The target is a substrate-binding domain-containing protein from Erwiniaceae.

Target sequence: MLQAGRTAGLLMGKTLQQPGEVIMVSGNIDYTAHRQRIEGFRQVIQERFFAVILREVLVGQDQREKIQQLLNKYLQSSENVVGIYNTGSGNSGISEILARQHLLGKCIYITHELYTVTRRLLTEDAVSFVLDQHARQHAQLALDIVLRKLEKDEAPDVYLSGKVDFRLITAENHL

Starting binder: SLRKRLKIFRKYAEEVLNNGEYEDFGINVSIQLIDMANSGSYEELMKKFDKLLKKLEKFLKKQAKKAS

Backbone model:
């Protein structure tokens, strides 16, 4: 999770063509995946990419309407948004707002997980990069572990140690 | 009872994870399940379980209403 966030930060910093604000969107920062993705992203930007401005994370709790409300409010007061990083779901709602604000395809947009919405956005050149960690594949195993732990049965200690494999997906390899 | 709630939880989680129509919500649930599997205490896990079960119930009730 941390390595994927650091990779997103590196991609953002190296691909931005001008200084400005990068919006961070997350689902619920109480969840390890979202927290580690944000921390990794912030670390790399702060270590290497000093012209990038990071403000508070927009925490939409993976709810489309809340994400859109927070994003609209941010964009009303911001003058120079050059990128967006979303650690969670809700990319259809984010892309809709970016399109209405004439930012879709103009920002470096990085997100996670390859699914129907992110495939479409990659094809449209709206999303720049997707970091795919196979969350749904891991979720089946995680469900079994959770059920065993809730029943106080023997279960694996830590399902994911933080060295989760991920793929970098672009418009050229998402099919 | 906990046993009944666990059976319902498994049923609803699997429906969400395996149904392509719920793809975006399925990503949301996937992240929460992975986080729950790594919880440090039973008390923390139980709180997250209660929250996620309610979320699953609410979502699936909303989807059933749309289908009718």
């Amino acid at each position: 999770m941390l390595q994927a966030g650091r990779t997103a930060g590196l991609l953002m910093g190296k691909t931005l063509q001008q200084p400005g604000e990068v919006i961070m969107v997350s689902g619920n920062i109480d969840y390890t995946a979202h927290r580690q993705r944000i921390e990794g992203f912030r670390q790399v930007i702060q270590e290497r990419f000093f012209a990038v401005i990071l403000r508070e994370v927009l925490v939409g709790q993976d709810q489309r309407e809340k994400i859109q409300q927070l994003l609209n409010k941010y964009l009303q007061s911001s003058e120079n948004v050059v990128g967006i990083y979303n650690t969670g779901s809700g990319n259809s709602g984010i892309s809709e707002i970016l399109a209405r604000q004439h930012l879709l395809g103009k920002c470096i947009y990085i997100t996670h997980e390859l699914y129907t919405v992110t495939r479409r956005l990659l094809t449209e050149d709206a999303v720049s990069f997707v970091l795919d960690q196979h969350a749904r594949q891991h979720a089946q195993l995680a469900l079994d572990i959770v059920l065993r732990k809730l029943e106080k049965d023997e279960a694996p200690d830590v399902y994911l140690s933080g060295k989760v494999d991920f793929r970098l997906i672009t418009a050229e390899n998402h099919l | 009872s906990l046993r009944k709630r666990l059976k319902i939880f498994r049923k609803y989680a699997e429906e969400v994870l395996n149904n392509g129509e719920y793809e975006d919500f399925g990503i949301n649930v996937s992240i929460q399940l992975i986080d729950m599997a790594n919880s440090g205490s039973y008390e923390e896990l139980m709180k997250k379980f209660d929250k996620l079960l309610k979320k699953l119930e609410k979502f699936l009730k909303k989807q059933a209403k749309k289908a009718s």

All structures and binding effects here are computed, not measured.

## Mutant 1

Against the starting design, our first baseline, L17V/I27A/F49L likely loses on binding. V17 and L49 keep their predecessors' contacts. In helix 2, however, I27 lies against target E113, Y115 and R136, while alanine reaches only Y115. That lost packing is the most plausible cost, though the substitutions aren't tested separately.

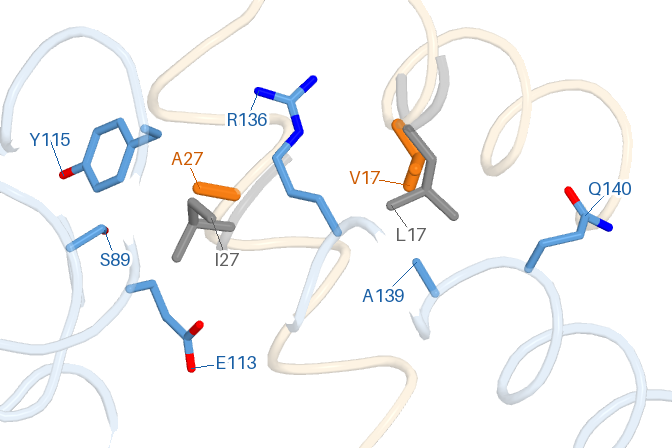
I27A and L17V, with old side chains gray, new ones orange, and target residues, including Y115, R136 and A139, blue. In every panel, a dashed line is a polar contact in that particular model; some don't hold up in repeat predictions, and the text doesn't count them.

## Mutant 2

With L17Q/I34F/A37H/L45D, the binder is predicted to bind far more weakly than the baseline. No reliable pose emerges, so only the old contacts offer clues. A37 sits against target A142 and I145, where histidine may not fit, and L45D puts a charge where leucine covered target K149 and L150.

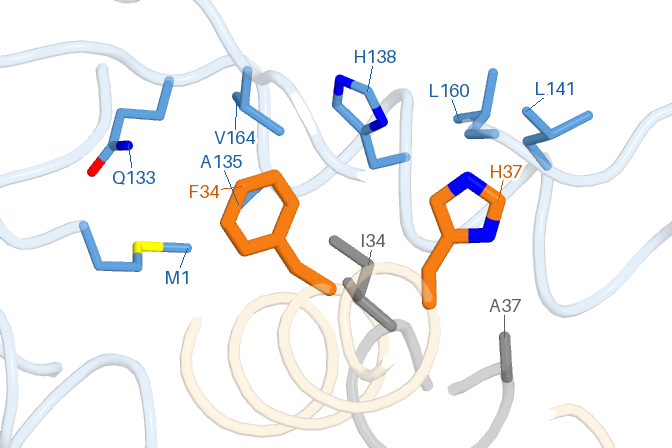
A37H and I34F, with target A135, H138, L141 and L160.

## Mutant 3

The change is L17E/N18K/E23L/D24W, and the computed verdict is strongly destabilizing for binding. The binder can't be placed with confidence. In the baseline, N18, E23 and D24 hydrogen-bond to target Q140, T116 and Y115 respectively, so this set may dismantle several polar links while adding a charge beside target A139.

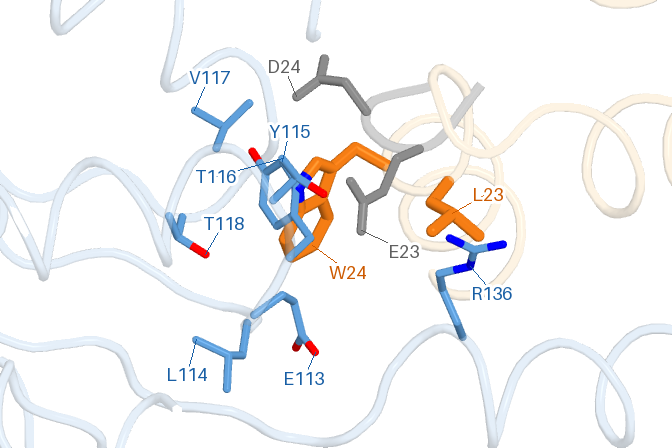
D24W and E23L overlaid on the baseline pose, near target Y115, T116 and R136.

## Mutant 4

The F9P/E23R/I31L/Y42K mutant should bind far less avidly than the baseline. Its pose is uncertain, but proline is a natural suspect: it tends to break helices, and here it replaces a ring resting on target L143 and L147. Y42K also removes the ring that lay against target L150 and K152.

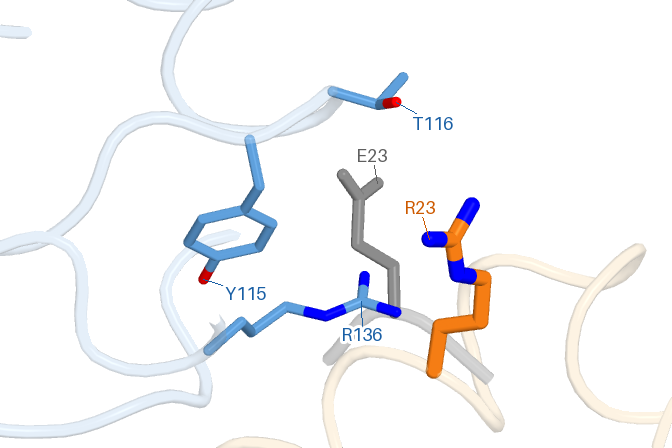
E23R overlaid on the baseline pose, beside target Y115, T116 and R136.

## Mutant 5

Against the baseline, F9L/N18G/L33F likely loses on binding. L9 keeps target L143 but no longer reaches L147, and G18 gives up the hydrogen bond to target Q140. F33 adds target A139 to its contact with L143, apparently too little to compensate. Glycine may also loosen helix 1.

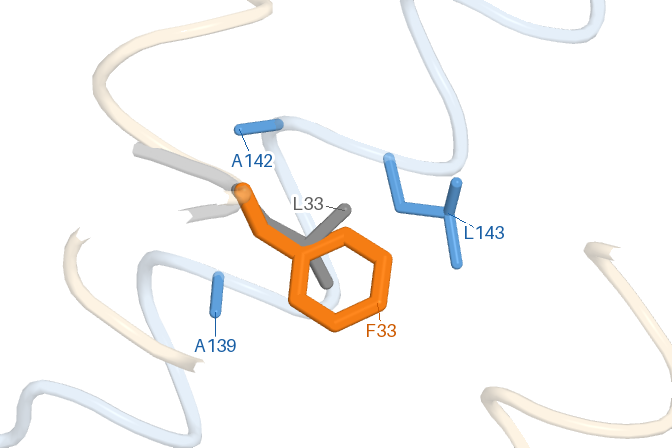
L33F with target A139, A142 and L143.

## Mutant 6

With L6M/D24E/I27L/M46L, the binder is predicted to bind more strongly than the baseline. M6 and L27 keep the same partners, E24 holds target Y115 but loses the bond to the G90 backbone, and L46 only grazes target L150. Elsewhere, binder I31 gains target Y31 and A33, and the E23 backbone bonds to target R136.

A subtly better fit is possible, but the contacts don't single out a cause. All four substitutions carry forward into the new baseline.

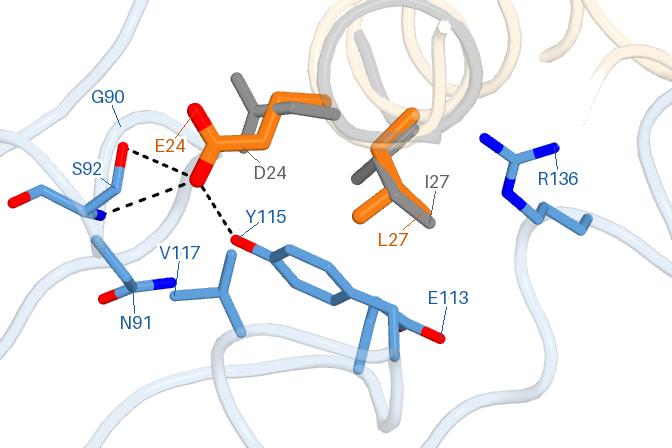
D24E and I27L with target G90, E113, Y115 and R136.

## Mutant 7

For R10H/E24H/N28Y/K51M, the computed verdict is strongly destabilizing relative to the new baseline. H10 loses arginine's salt bridge to target D144, and H24 still touches target Y115 but no longer hydrogen-bonds to it. Y28 trades target D62 for Y31, while M51 hardly engages. The lost polar links may outweigh the new tyrosine's contribution.

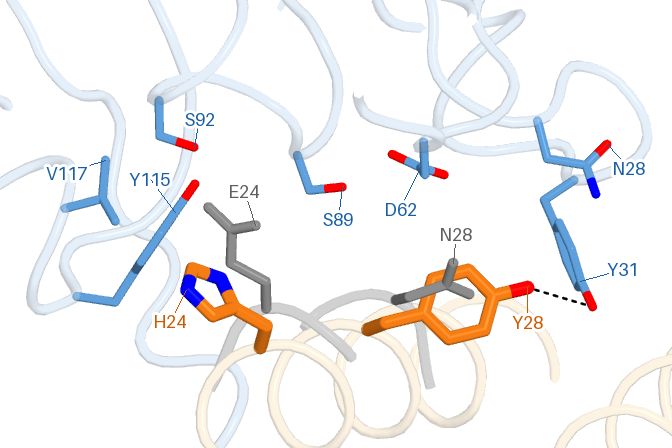
E24H and N28Y with target Y31, D62, S92 and Y115.

## Mutant 8

The M6V/E24S/I31L/A37V mutant should bind far less avidly than the baseline. V6 loses target L147, S24 bonds to target S89 instead of Y115, and L31 keeps only target A33. V37 retains most of alanine's contacts, but nearby D35 and N38 lose bonds to the target backbone. Shorter side chains at 6 and 24 plausibly weaken two separate patches.

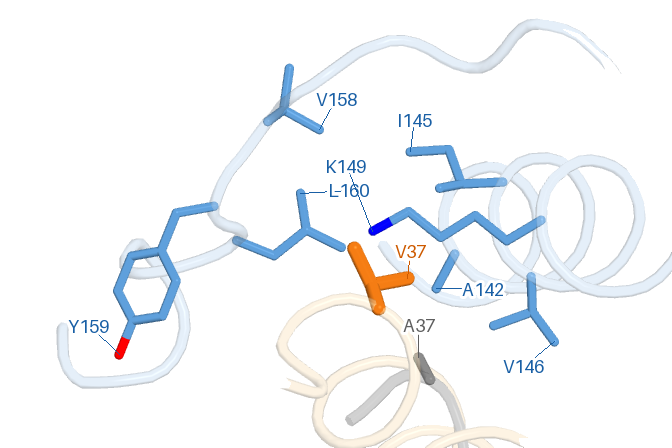
A37V with target A142, I145, K149 and L160.

## Mutant 9

Against the baseline, S30A/I31S/D35E likely loses on binding. A30 still meets target A135, and E35 preserves the hydrogen bonds to target T32. The clearest loss is at binder position 31, where small, polar serine abandons isoleucine's packing against target Y31, A33 and H34, suggesting that nonpolar bulk is useful there.

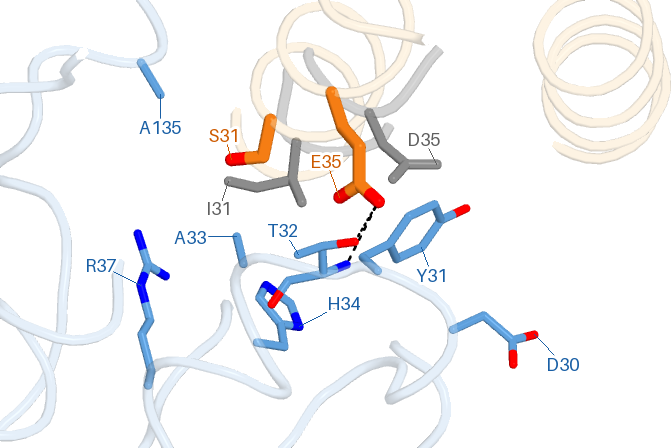
D35E and I31S with target Y31, T32, A33 and H34.

## Mutant 10

With E23W/E24D/L27F/Y42D, predicted binding is far weaker than the baseline's. W23 loses the hydrogen bonds to target T116. D42 forms a salt bridge with target K152 but surrenders tyrosine's packing and its bond to the target L150 backbone. F27 touches more of the target than leucine did, a reminder that extra contacts needn't add up to a better design.

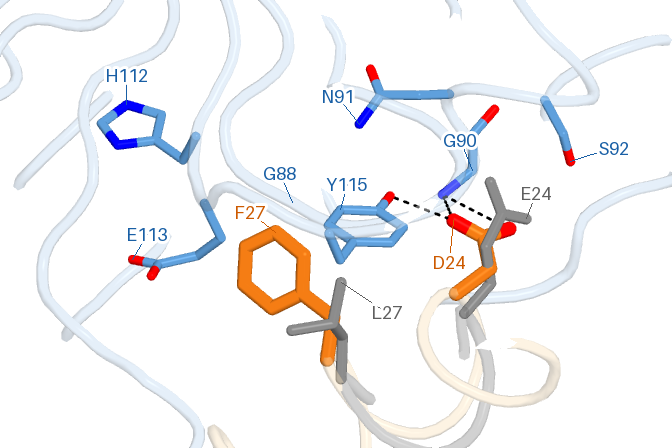
E24D and L27F with target G88, G90, H112, E113 and Y115.

## Mutant 11

The change is R10Y/E23D/M36Y, and the computed verdict is stabilizing for binding. Y10 gives up the salt bridge to target D144 but covers L143 as well as L147, a nonpolar patch suited to a ring. D23 keeps only its packing against target T116, while neighbouring Y22 gains contact with target Y115 and a backbone-to-backbone bond with T116. Y36 merely brushes target V146.

Better coverage of the leucines and a resettled loop could each explain the gain. All three substitutions join the baseline.

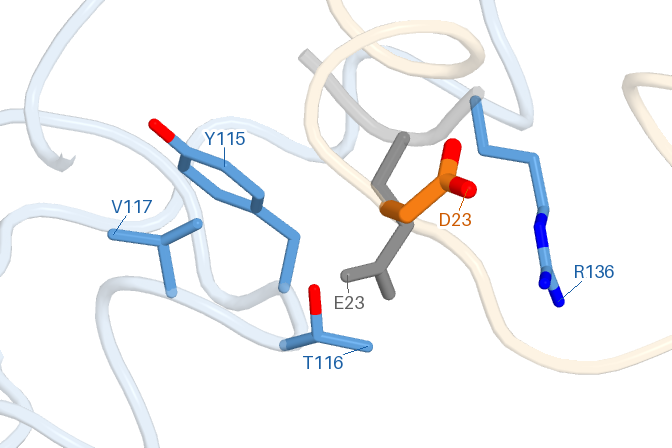
E23D with target Y115, T116, V117 and R136.

## Mutant 12

The D23T/E24N/I34V/N38S mutant should bind far less avidly than this baseline. There is no dependable pose to inspect. In the baseline, E24 now hydrogen-bonds to target G90, S92 and Y115, a network that shorter, neutral asparagine may not sustain. I34V and N38S also trim side chains that touched target H138, A139 and V158.

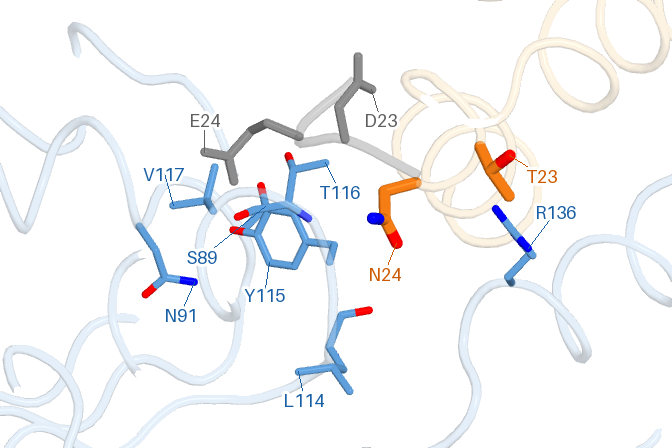
E24N and D23T overlaid on the baseline pose, with target S89, Y115 and T116.

## Mutant 13

Against the baseline, L17Y/E24D/L45M likely loses heavily on binding. The placement is again unreliable. Tyrosine may crowd the spot where L17 meets target A139 and Q140. Aspartate may fall short of some E24 partners, although it reached target G90 and Y115 in the starting design, so it can't simply be blamed.

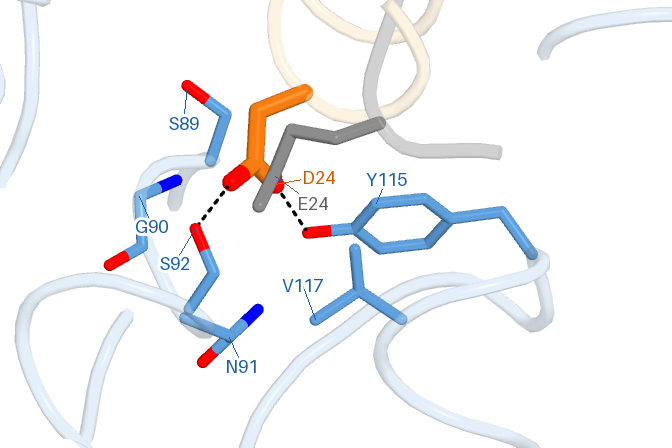
E24D with target S89, G90, S92 and Y115.

## Mutant 14

With Y36N/A37E/Y42E, the binder is expected to bind far more weakly than the baseline. The pose shifts: E37 leaves target A142, I145 and K149 for L160, and neither N36 nor E42 holds a steady contact. Glutamate probably suits neither alanine's snug, nonpolar site nor the surface of target L150 that Y42 covered.

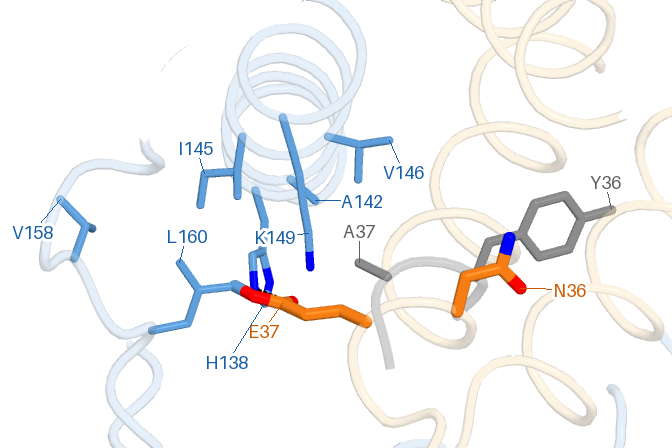
A37E and Y36N with target A142, I145, V146 and L160.

## Mutant 15

For F9M/E14S/L17E, the computed verdict is strongly destabilizing for binding. Without a trustworthy pose, the explanation is tentative. Baseline F9 and E14 both lean on target L143, and L17E brings a charge to the contact with target A139. Every mutant replacing L17 so far has fared worse, though always with other substitutions present.

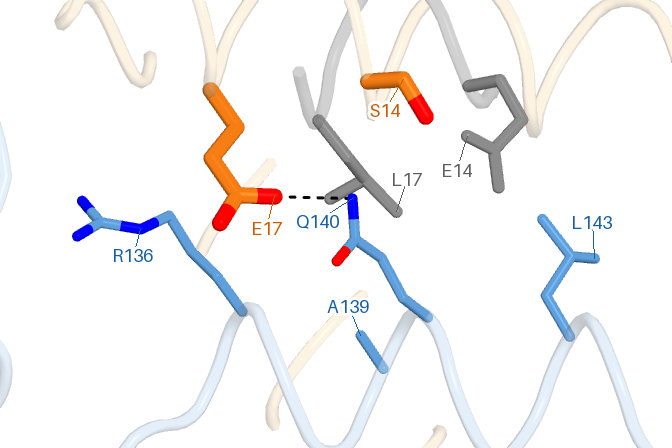
L17E and E14S with target R136, A139, Q140 and L143.

## Mutant 16

The L2F/Y36W/L45M mutant should bind less avidly than the baseline. Position 2 remains peripheral, and W36 gains packing against target L143 and V146. However, M45 trades target K149 for V146, and the backbones of binder A37 and S39 both lose their bonds to K149. The larger ring may be nudging the end of helix 2 out of place.

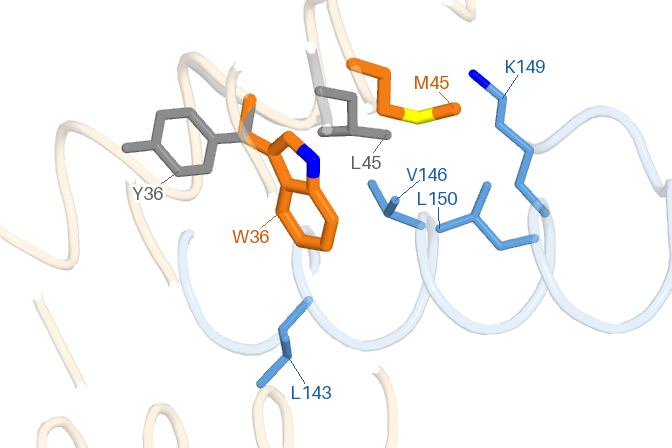
L45M and Y36W with target L143, V146, K149 and L150.

## What this target wants

The best design is mutant 11, which carries L6M, R10Y, E23D, D24E, I27L and M36Y and is predicted to bind far better than the start.

Final binder: SLRKRMKIFYKYAEEVLNNGEYDEFGLNVSIQLIDYANSGSYEELLKKFDKLLKKLEKFLKKQAKKAS

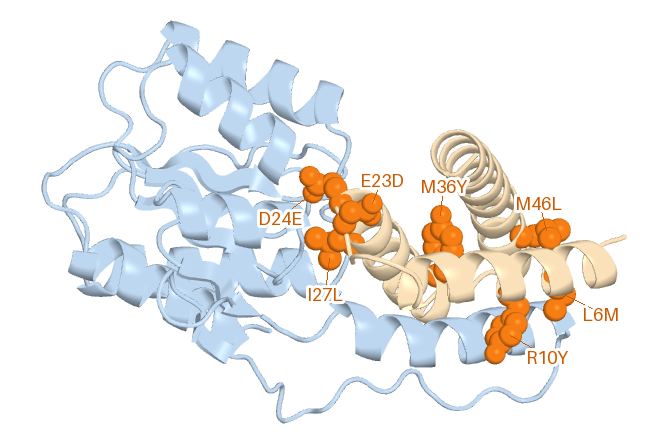
The final complex, with the target pale blue, the binder pale orange, and side chains that differ from the start as orange spheres.

The predictions favor nonpolar coverage of the target helix bearing A139, L143, L147 and L150. The binder supplies it with aromatics at 9, 10, 42 and 49, methionine at 6, and leucines at 17, 33 and 45. Small A37 fits against target A142 and I145, with its backbone bonded to K149.

Around target Y115, they favor a hydrogen-bonding glutamate at 24, leucine at 27, and a loop that lets Y22 pair with the target T116 backbone. Isoleucines at 31 and 34 add packing against target Y31 and H138.

They disfavor charges at 17, 37, 42 and 45, proline in helix 1, small residues at 27 and 31, and bulk that comes at the expense of existing hydrogen bonds. Because every mutant combines substitutions, each of these preferences remains an inference.